How does a small helical protein get a grip on a surface made mostly of loops? Our target, a deaminase from Streptomyces, offers a site where leucines lie among polar side chains and exposed backbone groups. A binder has to cover the greasy parts while compensating the polar ones for the water it displaces.

Here is the target: MPSRPERPVLVPALRRSELAHTPDADHRWMARAIELSRSCPPVANRFNVGAVVVDAEGHEISTGYSREGGDPHVHAEESALAKLAPDDSRLLSATIYSTLEPCSERASHPVPCARLIVNARIPRVVIAWREPSLLVADCQGVEQMAAAGIEVVELPDLAAAARAVNAHLDL

And here is our starting minibinder, 68 residues long: QLEAVVREAFRLYVRLRRRYLADRRRGRAGRNPELAALLEDYIYALETDAFDDPAASRAMLDRLRRAQ

Computed backbone of the complex, before any changes:
């Protein structure tokens, strides 16, 4: 006797969204961002940073890395966000992974990366290490994003791997 | 040639910046305003195209050497 067919179980997008940023998923995406940071054009006196934007369903929707495209001043986060439409609705439930704390001030640009993330309305940011106040005066990216209501997650067990890509700075 | 100048300027900057931060932790940040200004000038040069210019790079290196 064939069994009665079951109605499909409705799986709302919000349910998948609530599961997309587990600790294991965050580590995998940060490892991806660290690998992207190895693509940075070499320079003696700047950070190598990688960034990944992940949607609510756990799909990579953009990437960036420092000086991508040969622009000596573009930051990883800036490059990643520039590849998306500014009103991309997926950003409202996205997570951005950046190997280093997004900058809170820039002398050469009107909008620092922490502000770009706030303006994009991205609700969640994951970083591997904080900027050590060495190459950017009193970086407050984590503080600015948190004050705007963004969840900021730091992955200290990946900090050494992110720093290793910056060994040229001898910090 | 330019790479070597930029690399040495960076190494001196890091040493001086660490000294400045240590002094700030001990409440001594106001004792050398010329150093504070130099460190801010370095950050500005880093955030612009100044280190693509050999003359500007050499000038910054010379300032950092004098501040050692």
């Amino acid at each position: 006797m064939p069994s009665r067919p079951e109605r499909p179980v409705l799986v709302p997008a919000l349910r998948r969204s609530e599961l997309a940023h587990t600790p294991d998923a965050d580590h995998r995406w940060m490892a991806r961002a660290i690998e992207l940071s190895r693509s940075c054009p070499p320079v003696a006196n700047r950070f190598n940073v990688g960034a990944v934007v992940v949607d609510a369903e756990g799909h990579e929707i953009s990437t960036g890395y420092s000086r991508e495209g040969g622009d000596p001043h573009v930051h990883a986060e800036e490059s990643a966000l520039a590849k998306l439409a500014p009103d991309d609705s997926r950003l409202l439930s996205a997570t951005i992974y950046s190997t280093l704390e997004p900058c809170s001030e820039r002398a050469s640009h009107p909008v620092p990366c922490a502000r770009l993330i706030v303006n994009a309305r991205i609700p969640r940011v994951v970083i591997a290490w904080r900027e050590p106040s060495l190459l950017v005066a009193d970086c407050q990216g984590v503080e600015q994003m948190a004050a705007a209501g963004i969840e900021v997650v730091e992955l200290p067990d990946l900090a050494a791997a992110a720093r290793a890509v910056n060994a040229h700075l001898d910090l | 040639q330019l790479e070597a100048v930029v690399r040495e300027a960076f190494r001196l900057y890091v040493r001086l910046r660490r000294r400045y931060l240590a002094d700030r932790r001990r409440g001594r940040a106001g004792r050398n305003p010329e150093l504070a200004a130099l460190l801010e000038d370095y950050i500005y040069a880093l955030e612009t195209d100044a280190f693509d210019d050999p003359a500007a790079s050499r000038a910054m290196l010379d300032r950092l050497r004098r501040a050692q």

All the structures and outcomes we discuss are computed predictions, plausible but unverified by experiment.

The binder's first helix lies against target A44 and N45, the target loop from S133 to D138, and target L169 and L171. Its second helix also meets target N45 and reaches the target loop from R106 to S108. Residues belong to the binder unless I assign them to the target. Each mutant is made from, and compared with, the best design so far, which I call the working design.

If we make I43F/E47S/T48L, all in the second helix, the binder is predicted to bind worse. E47 normally rests against target R106 and A107 and hydrogen-bonds to the latter's backbone, while I43 and T48 only graze the target. Serine may be too short to replace glutamate, but the mutant cannot be placed reliably, so its contacts are unknown.

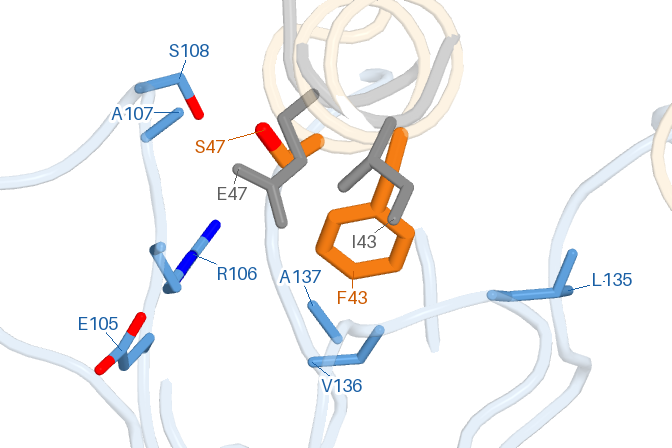
E47S and I43F are overlaid on the earlier pose near target R106, A107 and L135, with old side chains gray, new ones orange and target residues blue. The close-ups each come from a single predicted structure, whose polar contacts are dashed; the text follows the consensus of the predictions, so the two can differ.

The R17K/R24K/E47R mutant is expected to bind less tightly than the working design. In the first helix, R17 bonds to the backbone of target S133, and R24 forms a salt bridge with target D138. Lysines keep those charges, whereas E47R puts a positive charge beside target R106. Repulsion is plausible, though we have no dependable pose to check.

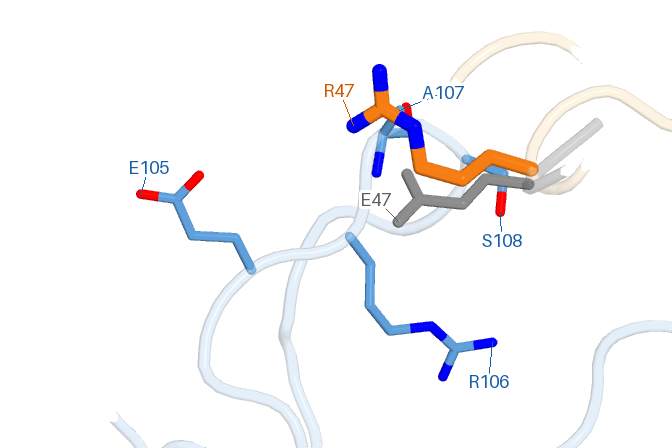
E47R is overlaid on the earlier pose beside target R106, A107 and S108.

For F10M/R18K/F51R, the predicted strength of binding shrinks sharply. F10 nestles against target N45, L135 and L169, R18 bonds to the backbone of target L171, and F51, in a loop, brushes target N45. No trustworthy pose emerges. Losing the broad F10 ring may hurt, but we cannot separate the mutations.

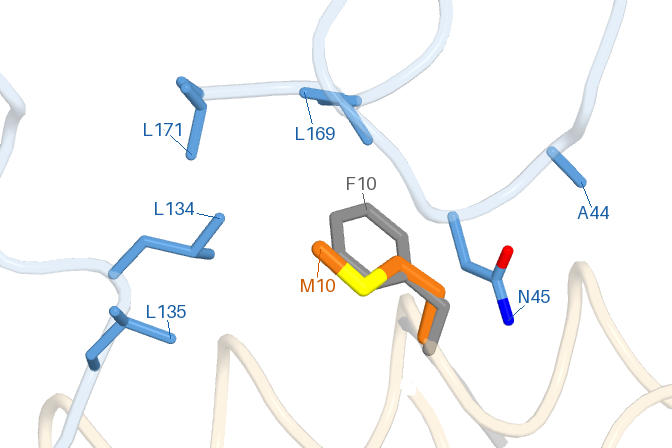
F10M is shown among target N45, L135, L169 and L171.

F10A/I43S/D49A brings a large predicted loss in complex formation. Smaller side chains replace the F10 ring, the lightly touching I43, and loop residue D49, which hydrogen-bonds to target H73. Too little contact surface probably remains, although the new arrangement is uncertain.

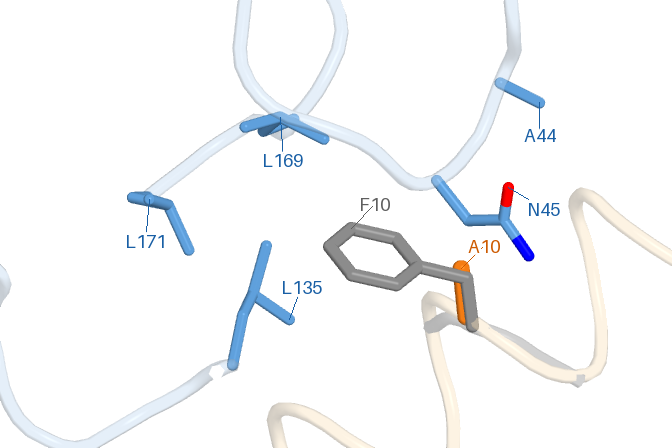
F10A is overlaid on the earlier pose near target N45, L135 and L169.

From R18P, we expect essentially no effect on affinity. The bond to the backbone of target L171 disappears, proline finds no lasting partner, and nearby packing moves away from target L135 toward target S133 and L134. Proline usually strains a helix, so this tolerance is surprising, and it suggests the arginine's bond is dispensable. We keep the starting design.

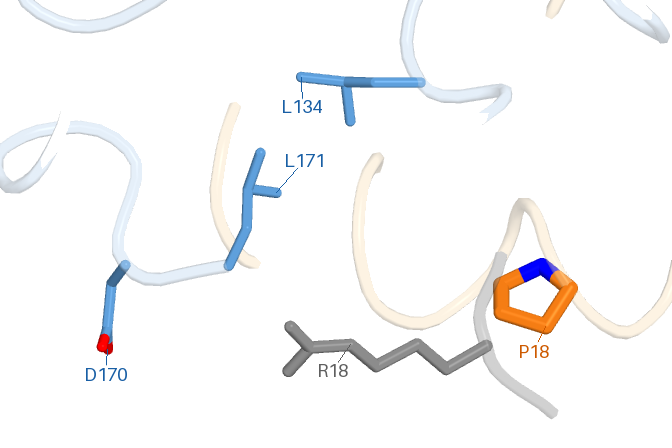
R18P is shown with target L134, D170 and L171.

Against the working design, T48E likely wins on binding. Threonine only skims target H73 and S108, while the longer glutamate settles against that serine, and neighboring E47 gains a hydrogen bond to it. This closer fit apparently outweighs the loss of D49's contacts with target H73 and L46's backbone bond to target R46. We carry T48E forward.

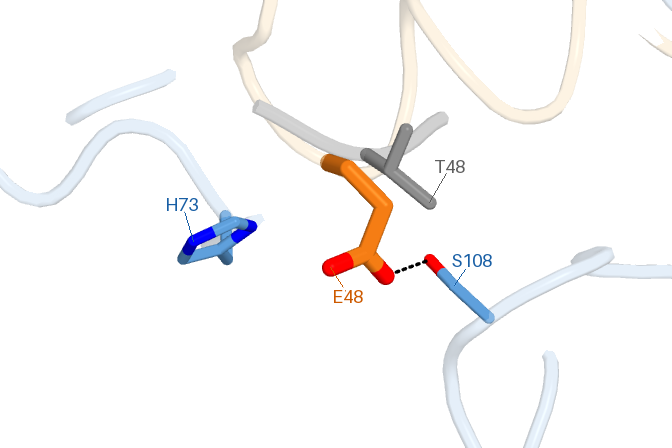
T48E is shown beside target H73 and S108.

If we make F10Y/L46F/F51A, the model says binding will be worse. Y10 keeps the ring's packing and adds a bond to the backbone of target L169. But F46 trades leucine's packing against target N45, R46 and L135 for a backbone bond to that arginine, and A51 makes no steady contact. The binder shifts, and Y13 loses its packing on target L134 and L135. New polar contacts may not repay lost packing.

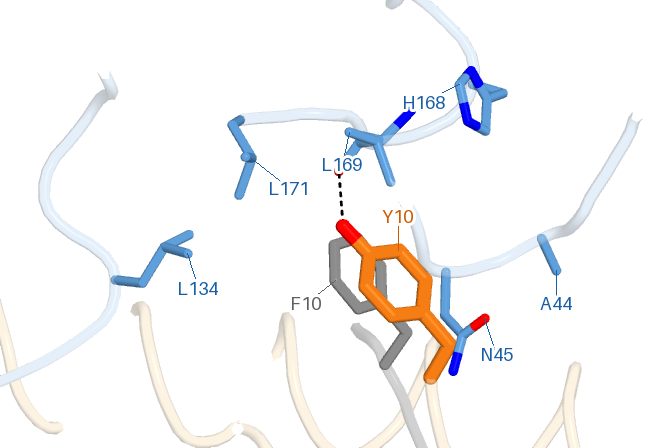
F10Y is shown with target N45, H168, L169 and L171.

The Y13F/L21N/R31E mutant is predicted to bind more tightly than the working design. F13 still leans on target L134, though it gives up tyrosine's bond to that backbone and its contact with target L135. N21 bonds to the backbone of target S133, which leucine hardly reached and R17 now releases. F10 gains contact with target L171, and Y20 with target A137, while loop position 31 stays out of the interface. Matching an amide to exposed backbone may help, but the credit belongs to the set, and we adopt all three.

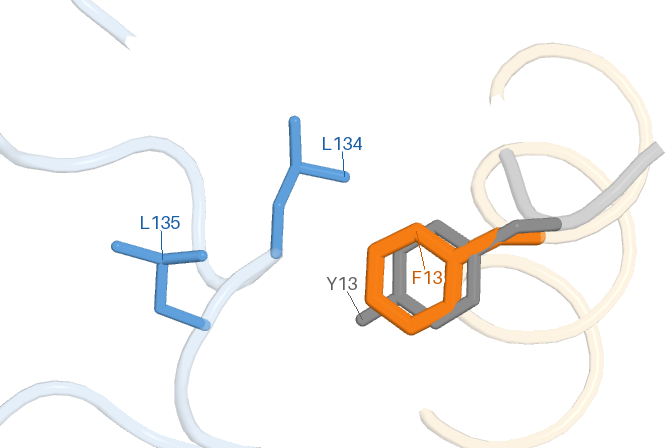
Y13F is shown beside target L134 and L135.

For F10V/V14P/D49W, computed binding strength falls steeply, leaving no credible pose. F10 and V14 together cover target L134, L169 and L171, and D49 touches target P72. Valine offers less surface than a ring, proline may distort the first helix, and tryptophan may crowd the loop.

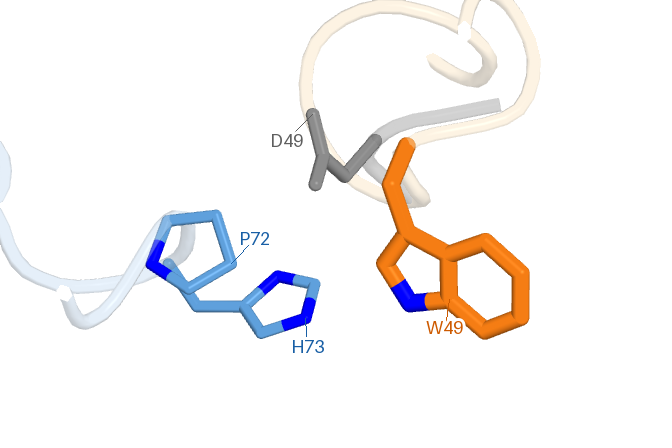
D49W is overlaid on the earlier pose near target P72 and H73.

The modelled consequence of F13A/R17L/F51L is a large loss in complex formation. A13 no longer reaches target L134. L17 still touches that leucine but cannot reproduce arginine's hydrogen bond to its backbone, and position 51 remains marginal. Farther away, Y42 loses its bond to target N45, so a loosened grip on one loop may spread across the interface.

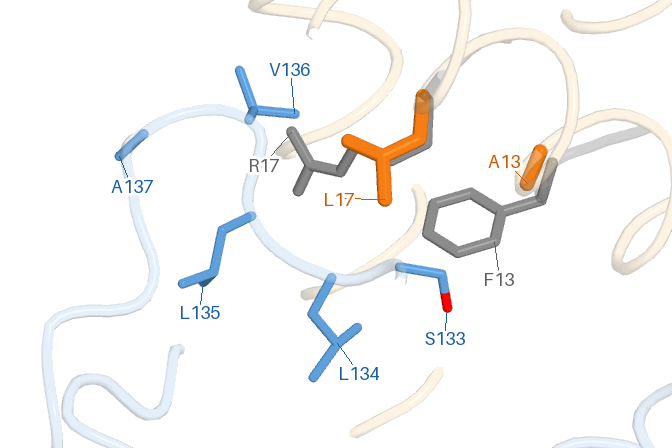
R17L and F13A are shown along target S133 to A137.

The expected effect of D23A on affinity is negligible. Neither side chain at this first-helix position makes steady contact with the target. A salt bridge appears between D49 and target R46 without evident benefit, and the working design stays as it is.

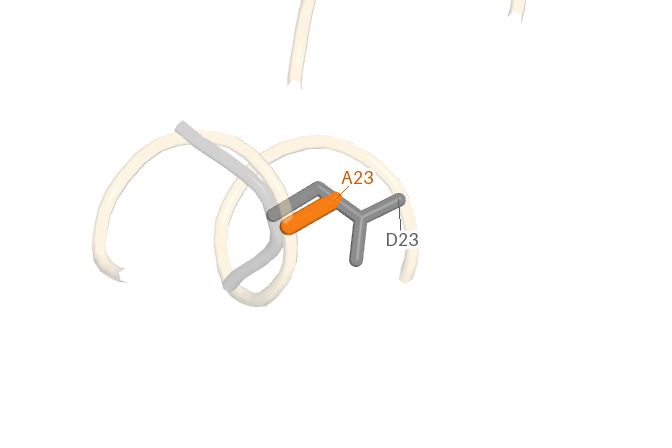
D23A is shown with no target residue close enough to draw.

Against the working design, Y42N likely loses heavily on binding. This second-helix tyrosine hydrogen-bonds to target N45, whereas asparagine holds on to nothing. The binder shifts, and both F13 and V14 come off target L134. Asparagine can form hydrogen bonds too, so what is missing is probably tyrosine's reach and bulk.

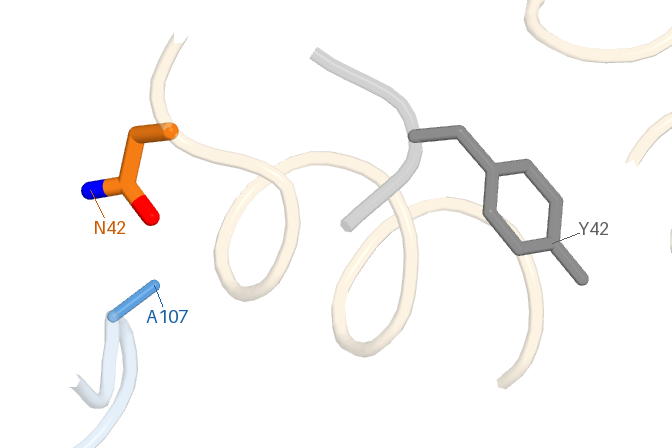
Y42N is shown near target A107, with the old binder overlaid on the new pose.

If we make R17S/Y42L/L46M, we expect far worse binding. S17 preserves both the packing and the backbone bond at target L134, and M46 keeps target N45 while exchanging target R46 for target L135. L42, however, cannot bond to target N45. Given Y42N, that is my leading suspect.

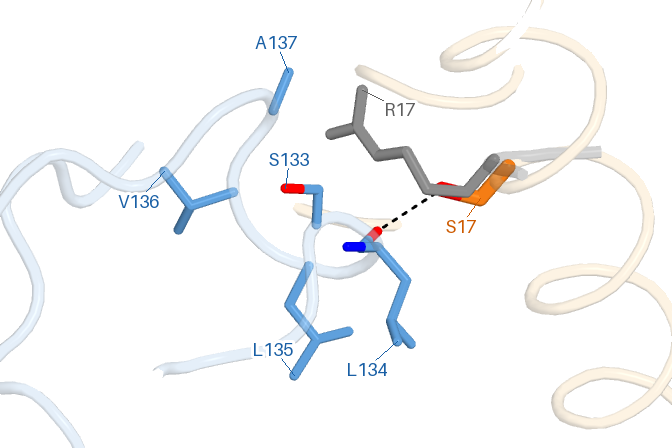
R17S is shown along target S133 to A137.

The R17E/Y42F/E47P mutant is predicted to bind far less tightly than the working design. Without a reliable pose, we reason from chemistry. Glutamate's side chain cannot donate R17's bond to the backbone of target L134, and phenylalanine lacks the hydroxyl for target N45. Proline removes E47's side-chain bonding to target A107 and S108 and may disturb the helix. Any of these could contribute.

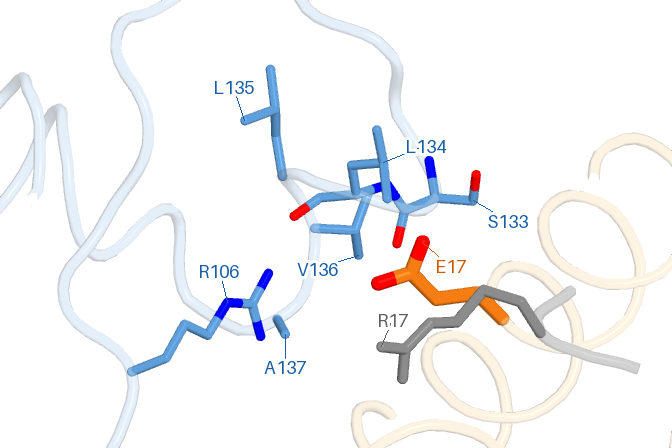
R17E is shown with target R106 and target S133 to A137.

For R26A, the predicted strength of binding persists. Neither arginine nor alanine engages the target from this first-helix position, and the other contacts are unchanged. We do not carry it forward.

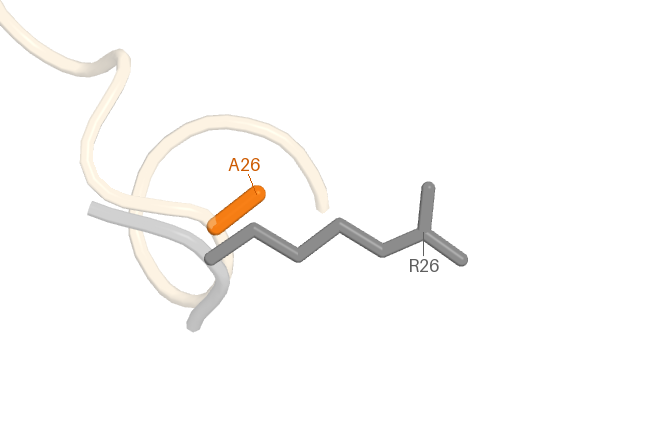
R26A is shown with no target residue within drawing range.

V6Q produces a large computed loss in complex formation. Valine, early in the first helix, fits against target N45, while glutamine merely brushes target A44 and N45. Y42's bond to that asparagine also goes, as do F10's contact with target L171 and Y20's with target A137. A compact nonpolar group seems to seat the helix better, even against a polar partner.

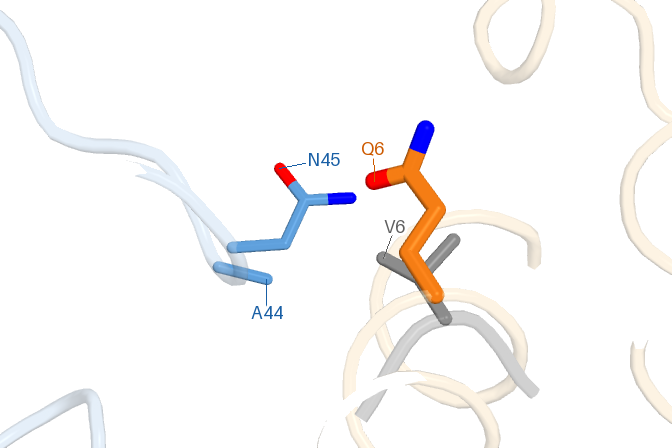
V6Q is shown beside target A44 and N45.

The predicted effect of D23A/I43V/D52G on affinity is beneficial. V43 lies against target L135 just as isoleucine does in the working design, and neither position 23 nor loop position 52 makes steady contact before or after. The contacts do not explain this gain, and D23A alone was neutral. All three mutations enter the working design.

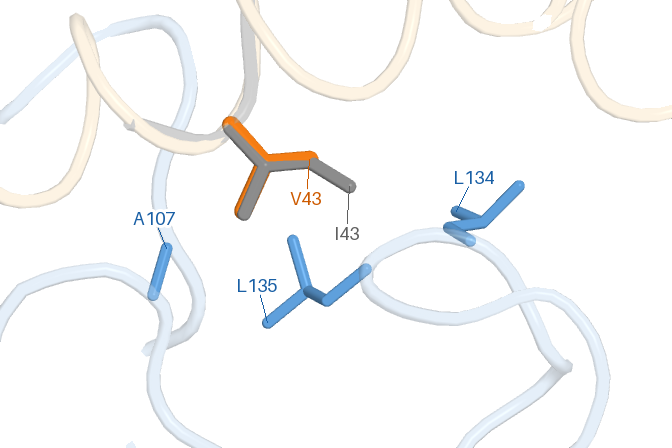
I43V is shown with target A107, L134 and L135.

Against this working design, F10Y/R18N/E48P likely loses on binding by a wide margin, and its pose is unresolved. F10 and R18 both meet target L171, while E48 packs against and hydrogen-bonds to target S108. Position 18 tolerated proline earlier, so suspicion falls more on the added hydroxyl at 10, or on a proline that removes E48's carboxylate and may deform the second helix.

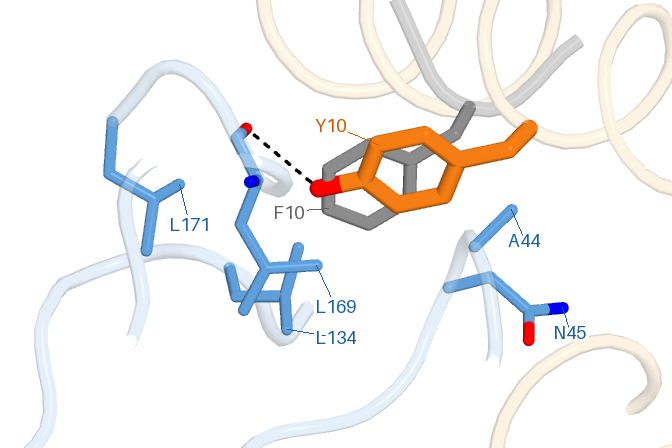
F10Y is shown among target N45, L134, L169 and L171.

If we make F13H/L46I/E47R, binding is predicted to be far worse. H13 scarcely touches target L134, while I46 preserves the packing on target N45 and R46. R47 keeps its backbone bond to target H73 and still touches target A107, but loses target R106 and the hydrogen bonds to target A107 and S108. The charge reversal and the more polar ring are both plausible causes.

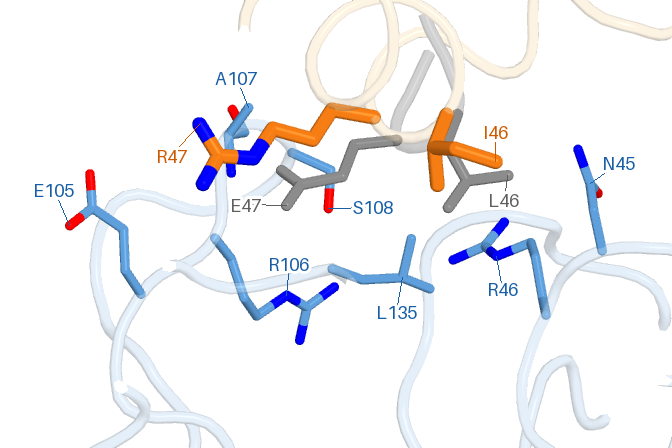
E47R and L46I are shown with target N45, R46 and R106 to S108.

The best design therefore combines T48E, Y13F/L21N/R31E and D23A/I43V/D52G. It is predicted to bind far better than the start, with a confidently modelled interface.

Here is its sequence: QLEAVVREAFRLFVRLRRRYNAARRRGRAGENPELAALLEDYVYALEEDAFGDPAASRAMLDRLRRAQ

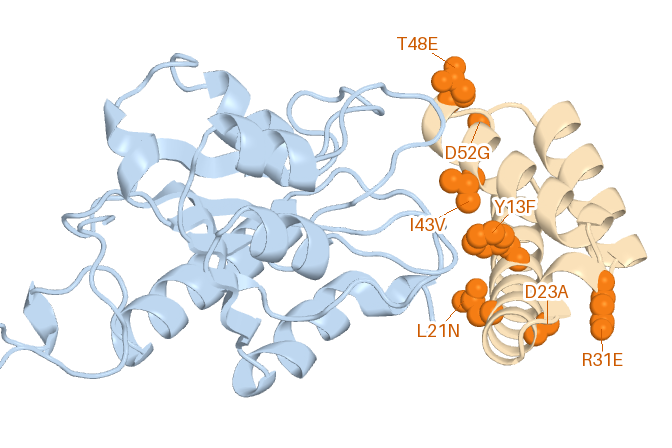
The whole final complex shows the target in pale blue and the binder in pale orange, with side chains that differ from the start as orange spheres.

So what does this target want? Around target N45, the predictions favor a compact V6 and a long, hydrogen-bonding Y42, the two preferences supported by large single-mutation losses, with an aliphatic residue such as L46 alongside. At target R106 to S108, they favor glutamates at 47 and 48, and the benefit of E48 is seen on its own.

The remaining preferences are inferred from combined mutations and contacts. Nonpolar F10, F13, V14 and V43 cover target L134, L135, L169 and L171. The hydrogen-bond donors R17 and N21 meet the backbone of target S133 to L135, and positive R24 pairs with target D138.

Positions 18, 23 and 26 tolerate the single substitutions tried. The predictions argue against shrinking the rings at 10 and 13, putting a long polar residue at 6, replacing Y42, or placing a positive charge at 47, and they counsel caution with proline at 14, 47 or 48. They favor keeping the target's leucines covered while polar side chains reach the loops around them.